# A nanobody against an HPt domain-containing protein

The nanobody covers two helical stretches and an adjoining loop of an HPt domain-containing protein from Rhodobacterales. This surface mixes phenylalanines, leucines and alanines with acidic residues.

Target sequence: MGQIYQICAGQAVAVGVDYEVIRNLKTAVGEAQYEEIAEAAAFNLADRLGRLERALREGDLTMTYRHALNICGVASQIGLVDVAKVASDVMTCTREGNMEGLSAVIGRLNRVAEASLFSVFELEA

Starting nanobody: DVQLQASGGGSVQAGGSLRLSCVASQNIFSTMNTGWYRQVPGSQRERVALIIVSIKLYAGSVEGRFTISRDNAKNSIYLQMNNLKPEDSAVYYCRASRGTSYWGQGTQVTVSS

Predicted complex (target, then binder):
Amino acid sequence: MGQIYQICAGQAVAVGVDYEVIRNLKTAVGEAQYEEIAEAAAFNLADRLGRLERALREGDLTMTYRHALNICGVASQIGLVDVAKVASDVMTCTREGNMEGLSAVIGRLNRVAEASLFSVFELEA
Amino acid sequence: DVQLQASGGGSVQAGGSLRLSCVASQNIFSTMNTGWYRQVPGSQRERVALIIVSIKLYAGSVEGRFTISRDNAKNSIYLQMNNLKPEDSAVYYCRASRGTSYWGQGTQVTVSS
């Protein structure tokens, strides 16, 4: 509870968002459709993070890799470049069999994803 | 046909608390993005708090004071609002969305100085 709250309060890492990807998507489909796409992607991202953690707990490195790949793709689609980068690091750690690194980088993925989701759904100040 | 019913609004003095409830006619809150929005007349509706699967997100202006929660057994989401300020006065709407969007009818919150 406290860890998630601190990350959401912006105590965590600075997160990169590719605003050109976002602007191009909004231009192509309109603001309302962009919001629907972003909300669907956010749900998918959050769901995949849970599945990734379960796959790791079960020792299923094939599914750990596949969930990380999907997270990377979804994050890239909506401009969440730091999420995509850390998801790629999960894929690398999984491929190399680096279990100690894998646990650490998945922790980082969770923190970056929460911060990045907050920025996508940023409410007007 | 899904209906969302918001309730729990009212008038309180600054520093007070209120708890908003939103009941859905069907079990939808476990499978959709859900949350609370608010609107002051003449302004755009703004997001206040969201639940995305298990991740909770808050507007900066309410963080630390408001808590969103979900009770799937009661088909309900809640917004606990503590340390209320006059700028929190608005009509509060619950929402569920994932491809399709459902809105509650709103509940008025008024915070006096």
């Amino acid at each position: 509870m406290g860890q998630i709250y601190q990350i959401c309060a912006g105590q965590a890492v600075a997160v990169g968002v590719d605003y050109e990807v976002i602007r191009n998507l909004k231009t192509a489909v309109g603001e309302a459709q962009y919001e629907e796409i972003a909300e669907a992607a956010a749900f998918n991202l959050a769901d995949r993070l849970g599945r990734l953690e379960r796959a790791l707990r079960e020792g299923d490195l094939t599914m750990t890799y596949r969930h990380a790949l999907n997270i990377c793709g979804v994050a890239s689609q909506i401009g969440l470049v730091d999420v995509a980068k850390v998801a790629s690091d999960v894929m690398t750690c999984t491929r190399e069999g680096n279990m100690e690194g894998l646990s650490a980088v998945i922790g980082r993925l969770n923190r970056v994803a929460e911060a990045s989701l907050f920025s996508v759904f940023e409410l007007e100040a | 046909d899904v209906q969302l019913q918001a309730s729990g609004g009212g008038s309180v003095q600054a520093g007070g608390s209120l708890r908003l409830s939103c009941v859905a006619s069907q079990n939808i809150f476990s499978t959709m993005n859900t949350g609370w929005y608010r609107q002051v007349p003449g302004s755009q509706r703004e997001r206040v708090a969201l639940i995305i699967v298990s991740i909770k997100l808050y507007a900066g202006s309410v963080e630390g004071r408001f808590t969103i929660s979900r009770d799937n057994a009661k088909n309900s989401i809640y917004l606990q609002m503590n340390n209320l300020k006059p700028e929190d006065s608005a009509v509060y709407y619950c929402r569920a969305s994932r491809g399709t969007s459902y809105w509650g009818q709103g509940t008025q919150v008024t915070v006096s100085s």

All structures and binding effects here are model predictions, and experiments might show something different. Numbering is sequential along each chain and follows no antibody scheme.

At the start, the binder's CDR2 lies across both target helices. Binder Asn33, Arg95 and Ser97 make polar contacts with target Glu39, while framework Arg47 hydrogen-bonds to the backbone of target Phe121.

## Val53→Ala

Q: What does trimming Val53 in CDR2 to alanine do?

A: It is predicted to boost binding, and this variant becomes the parent, the design on which further substitutions are made. Alanine keeps valine's contacts with target Phe43, Ala46 and Asp47, but the pose shifts. Binder Asn33 gains target Phe121, and binder Tyr37 gains target Leu123. Binder Arg47 leaves that leucine and gains a hydrogen bond to the backbone of target Phe118. The smaller side chain may let the binder settle more comfortably.

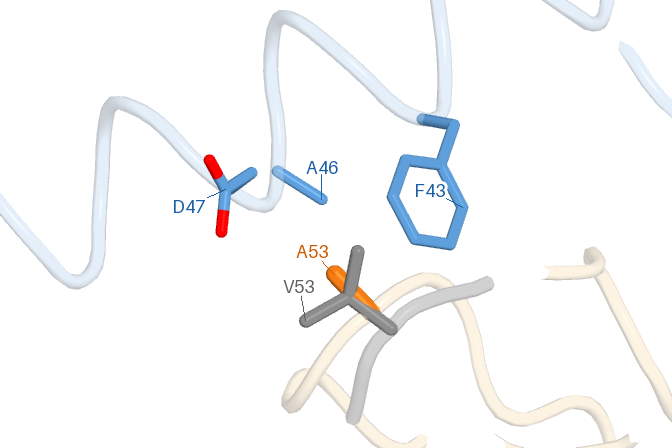
Val53→Ala, with the old side chain gray, the new one orange, and target Phe43, Ala46 and Asp47 blue. Dashes in these pictures mark polar contacts in a single prediction; a bond that most other predictions lack is treated as absent in the text.

## Leu57→Lys

Q: How does lysine fare in place of Leu57 in CDR2?

A: It ranks far worse. Leucine rests against target Glu114, Leu117 and Phe118, whereas lysine meets Phe118 and Leu123 in a shifted pose that loses the contacts gained with Ala53. A charged tip probably suits this largely hydrophobic patch poorly.

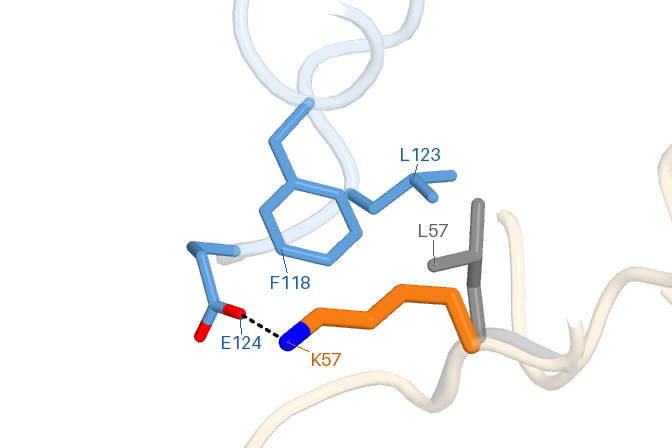
Leu57→Lys near target Phe118, Leu123 and Glu124, with the old binder laid onto the new pose.

## Thr100→Val

Q: What follows when Thr100 in CDR3 becomes valine?

A: The substitution is predicted to be tolerated, with no clear gain, so the parent stays. Neither residue makes steady contact with the target, which may be why trading a hydroxyl for a methyl matters little.

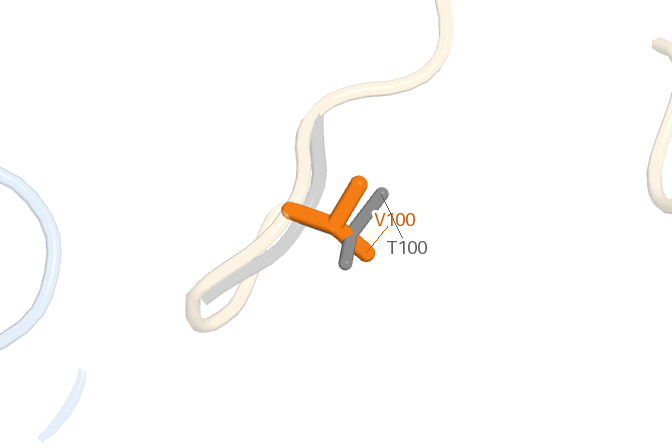
Thr100→Val, with no target residue near enough to draw.

## Leu50→Tyr

Q: How does tyrosine compare with Leu50 in CDR2?

A: It comes out behind in the prediction. Leucine touches target Phe118 and Phe121. Tyrosine keeps only Phe121 of that pair and adds a hydrogen bond to target Glu39, while neighbouring contacts rearrange. The new bond apparently fails to repay the altered packing.

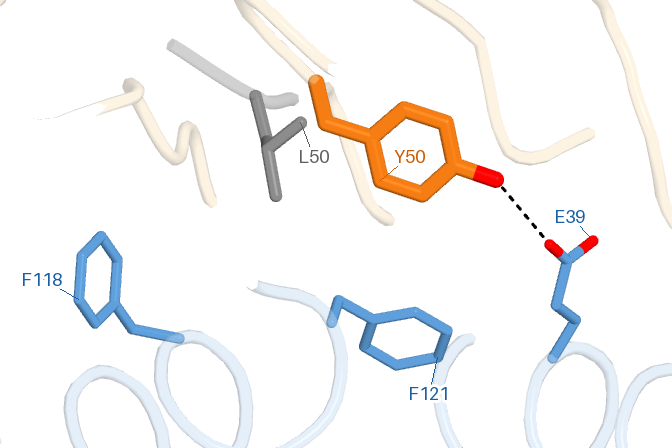
Leu50→Tyr beside target Glu39, Phe118 and Phe121.

## Gly99→Gln

Q: What is the effect of replacing Gly99 in CDR3 with glutamine?

A: Predicted binding is about the same, and glycine stays. Glycine grazes target Glu36 and Glu39, and glutamine only brushes Glu36. Binder Ile55 gains contact with target Glu114, without evident benefit.

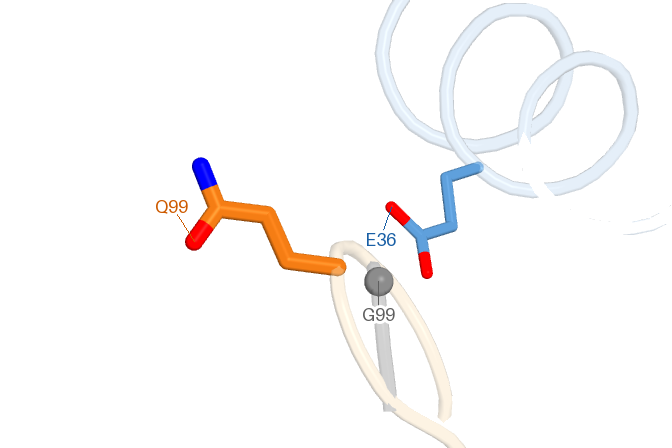
Gly99→Gln beside target Glu36.

## Arg95→Val

Q: What happens when valine replaces Arg95 in CDR3?

A: The change is predicted to be severely damaging. Arginine forms a salt bridge with target Glu39, which a short, neutral valine cannot supply. That loss is a likely cause, although the variant cannot be placed reliably on the target.

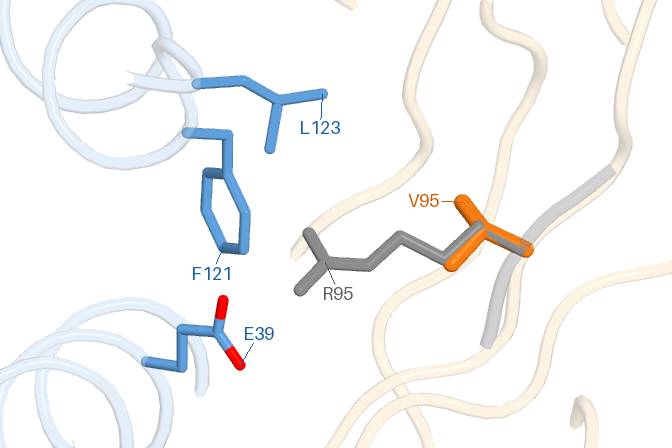
Arg95→Val laid onto the parent's pose, with target Glu39, Phe121 and Leu123.

## Ile52→Trp

Q: How does the design respond to tryptophan in place of Ile52 in CDR2?

A: Predicted binding is much weaker. Isoleucine fits against target Ala46 and Phe121, spanning the two helices. The variant has no dependable pose, possibly because the indole is too large for that space.

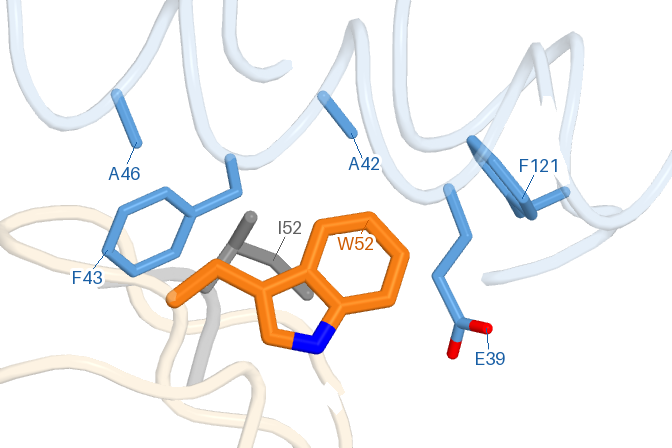
Ile52→Trp among target Glu39, Ala42, Phe43, Ala46 and Phe121.

## Arg95→Tyr

Q: Where does a variant with tyrosine in place of Arg95 rank?

A: It ranks far worse than the parent, and its binding geometry is uncertain. Tyrosine offers bulk and a hydroxyl but no positive charge for target Glu39. Together with the valine result, this suggests that the salt bridge is what matters.

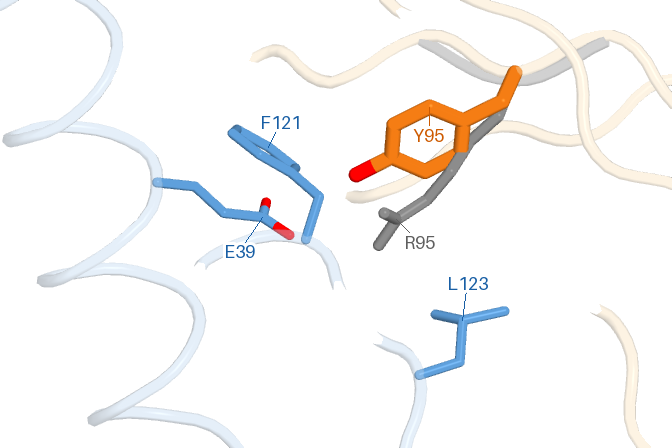
Arg95→Tyr laid onto the parent's pose, with target Glu39, Phe121 and Leu123.

## Leu57→Val

Q: What does shortening Leu57 to valine do?

A: It is predicted to diminish binding sharply, and no trustworthy pose emerges. Valine is hydrophobic too, but it branches close to the backbone and may not reach target Glu114, Leu117 and Phe118 as leucine does.

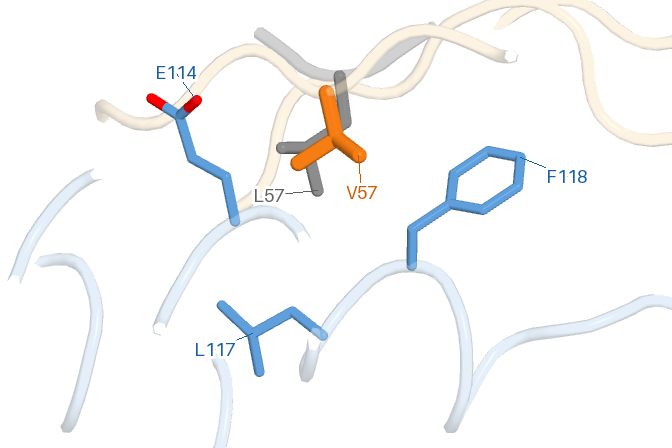
Leu57→Val with target Glu114, Leu117 and Phe118.

## Ile52→Thr

Q: How does threonine perform in place of Ile52?

A: It comes out far behind in the prediction, with no convincing placement on the target. Threonine shares isoleucine's branching but is smaller and polar, so it probably covers target Ala46 and Phe121 poorly.

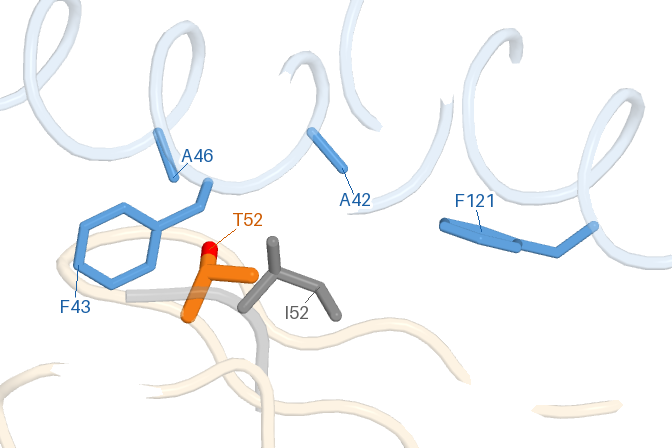
Ile52→Thr with target Ala42, Phe43, Ala46 and Phe121.

## Leu57→Met

Q: What comes of exchanging Leu57 for methionine?

A: Predicted binding is weaker, though the drop is smaller than with lysine or valine. Methionine touches the same target residues as leucine, Glu114, Leu117 and Phe118, so the contacts do not explain the loss. Holding a more flexible chain still may carry a cost.

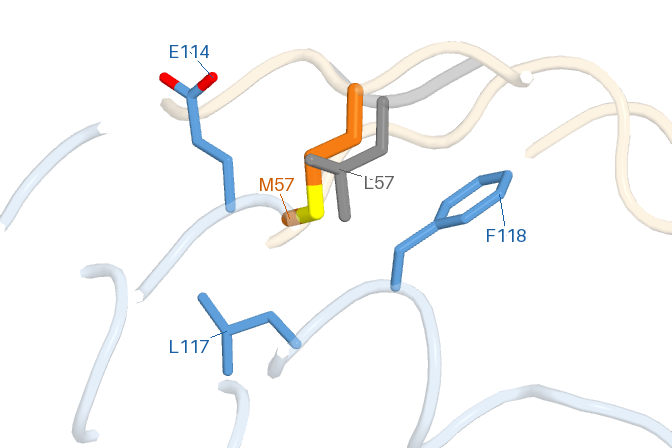
Leu57→Met beside target Glu114, Leu117 and Phe118.

## Ser30→Arg

Q: What does arginine do in place of Ser30 in CDR1?

A: It ranks level with the parent and is not kept. Both residues only skim target Phe43, so the added charge seems to have little to act on.

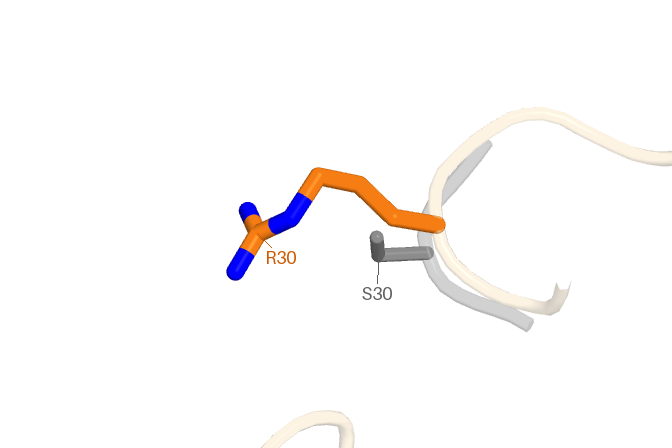
Ser30→Arg, with no target residue close enough to show.

## Leu50→Asn

Q: How does the prediction respond when Leu50 becomes asparagine?

A: The variant ranks far worse, and its pose is unresolved. Asparagine is close to leucine in size, but a polar amide is presumably a poor partner for the rings of target Phe118 and Phe121.

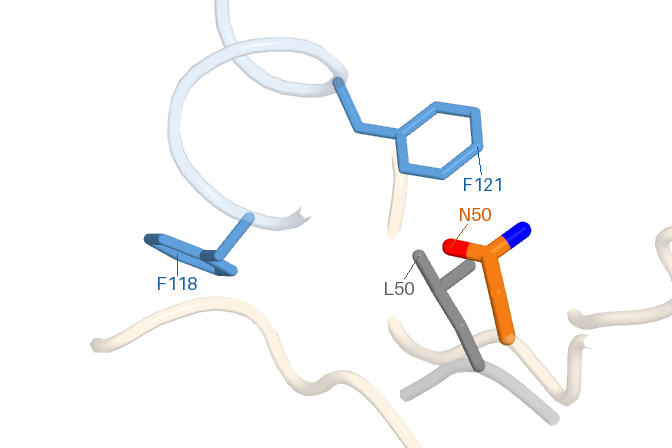
Leu50→Asn with target Phe118 and Phe121.

## Tyr58→His

Q: What results from replacing Tyr58 in CDR2 with histidine?

A: The substitution is predicted to be advantageous and joins Ala53 in the parent. Tyrosine only grazes target Phe118, and histidine lightly brushes Phe118 and Leu123, but the pose shifts. Binder Arg47 and Leu57 now pack against target Leu123, and Arg47 moves its hydrogen bond from the backbone of target Phe118 to that of Phe121. Binder Asn33 and Tyr37 lose their contacts with target Phe121 and Leu123, respectively.

The benefit appears indirect. A similar Arg47 rearrangement accompanies Leu50→Tyr, so that switch alone cannot explain it.

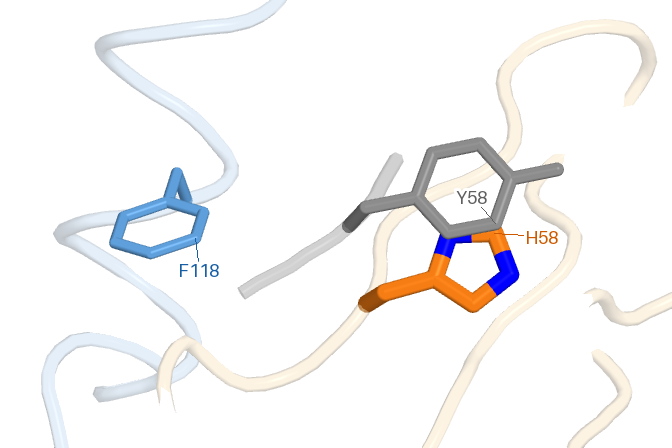
Tyr58→His beside target Phe118.

## Asn33→Phe

Q: How does phenylalanine fare in place of Asn33 in CDR1?

A: It comes out ahead in the prediction and is carried forward with Ala53 and His58. Asparagine hydrogen-bonds to the backbone of target Glu39 and touches target Phe43. Phenylalanine instead lies against target Glu39 and Phe121, while binder Arg98 loses contact with Phe43. Packing by the ring plausibly outweighs the lost hydrogen bond.

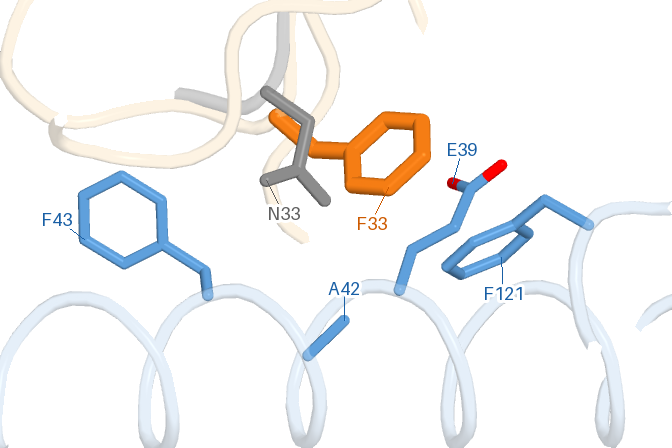
Asn33→Phe among target Glu39, Ala42, Phe43 and Phe121.

## Ile52→Phe

Q: In this parent, what happens when Ile52 becomes phenylalanine?

A: It is predicted to diminish binding, so isoleucine stays. Isoleucine now contacts target Ala42, Phe43, Ala46 and Phe121. The ring trades Phe121 for target Leu117, and binder Phe33 gains target Ala42. Isoleucine's shape seems to fit better between the helices.

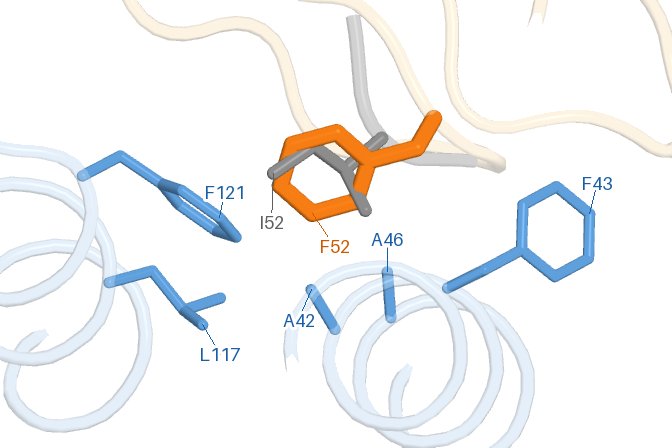
Ile52→Phe with target Ala42, Phe43, Ala46, Leu117 and Phe121.

## Ser30→Leu

Q: What is the effect of leucine in place of Ser30?

A: Predicted binding is essentially unchanged, and serine stays. Like serine and arginine, leucine makes only glancing contact with target Phe43, which suggests a peripheral position.

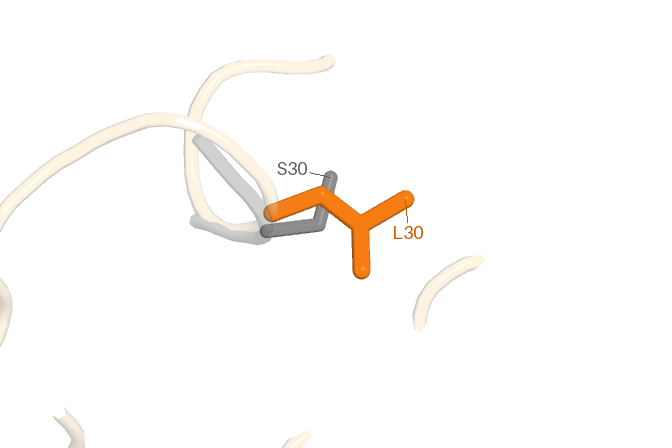
Ser30→Leu, with no target residue within drawing range.

## The resulting design

The best design combines Asn33→Phe + Val53→Ala + Tyr58→His. It ranks far better than the starting nanobody, and its interface is predicted with confidence.

Final sequence: DVQLQASGGGSVQAGGSLRLSCVASQNIFSTMFTGWYRQVPGSQRERVALIIASIKLHAGSVEGRFTISRDNAKNSIYLQMNNLKPEDSAVYYCRASRGTSYWGQGTQVTVSS

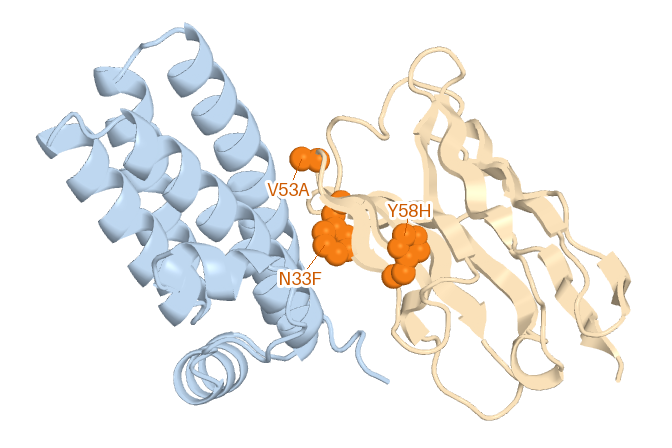
The final complex, with the target pale blue, the binder pale orange and the side chains that differ from the start as orange spheres.

## What this target wants from a binder

The predictions favor close hydrophobic packing around target Phe121, supplied by binder Phe33, Leu50 and Ile52. They also favor leucine at binder position 57, against target Leu117 and Leu123, and a small alanine at 53, against target Phe43, Ala46 and Asp47. Histidine is preferred to tyrosine at binder position 58, perhaps through its effect on the pose.

Polar contacts flank this core. Binder Arg95 supplies the positive charge that target Glu39 appears to need. In the final model, binder Ser97 also hydrogen-bonds to that glutamate, while binder Arg47 and Gly60 bond to the target backbone at Phe121 and Leu123, though no variant tests these three positions.

The predictions argue against removing the charge at binder position 95, putting polar or aromatic side chains at 50 or 52, and using a charged, shorter or more flexible residue at 57. The substitutions tried at 30, 99 and 100 are tolerated but bring no predicted gain.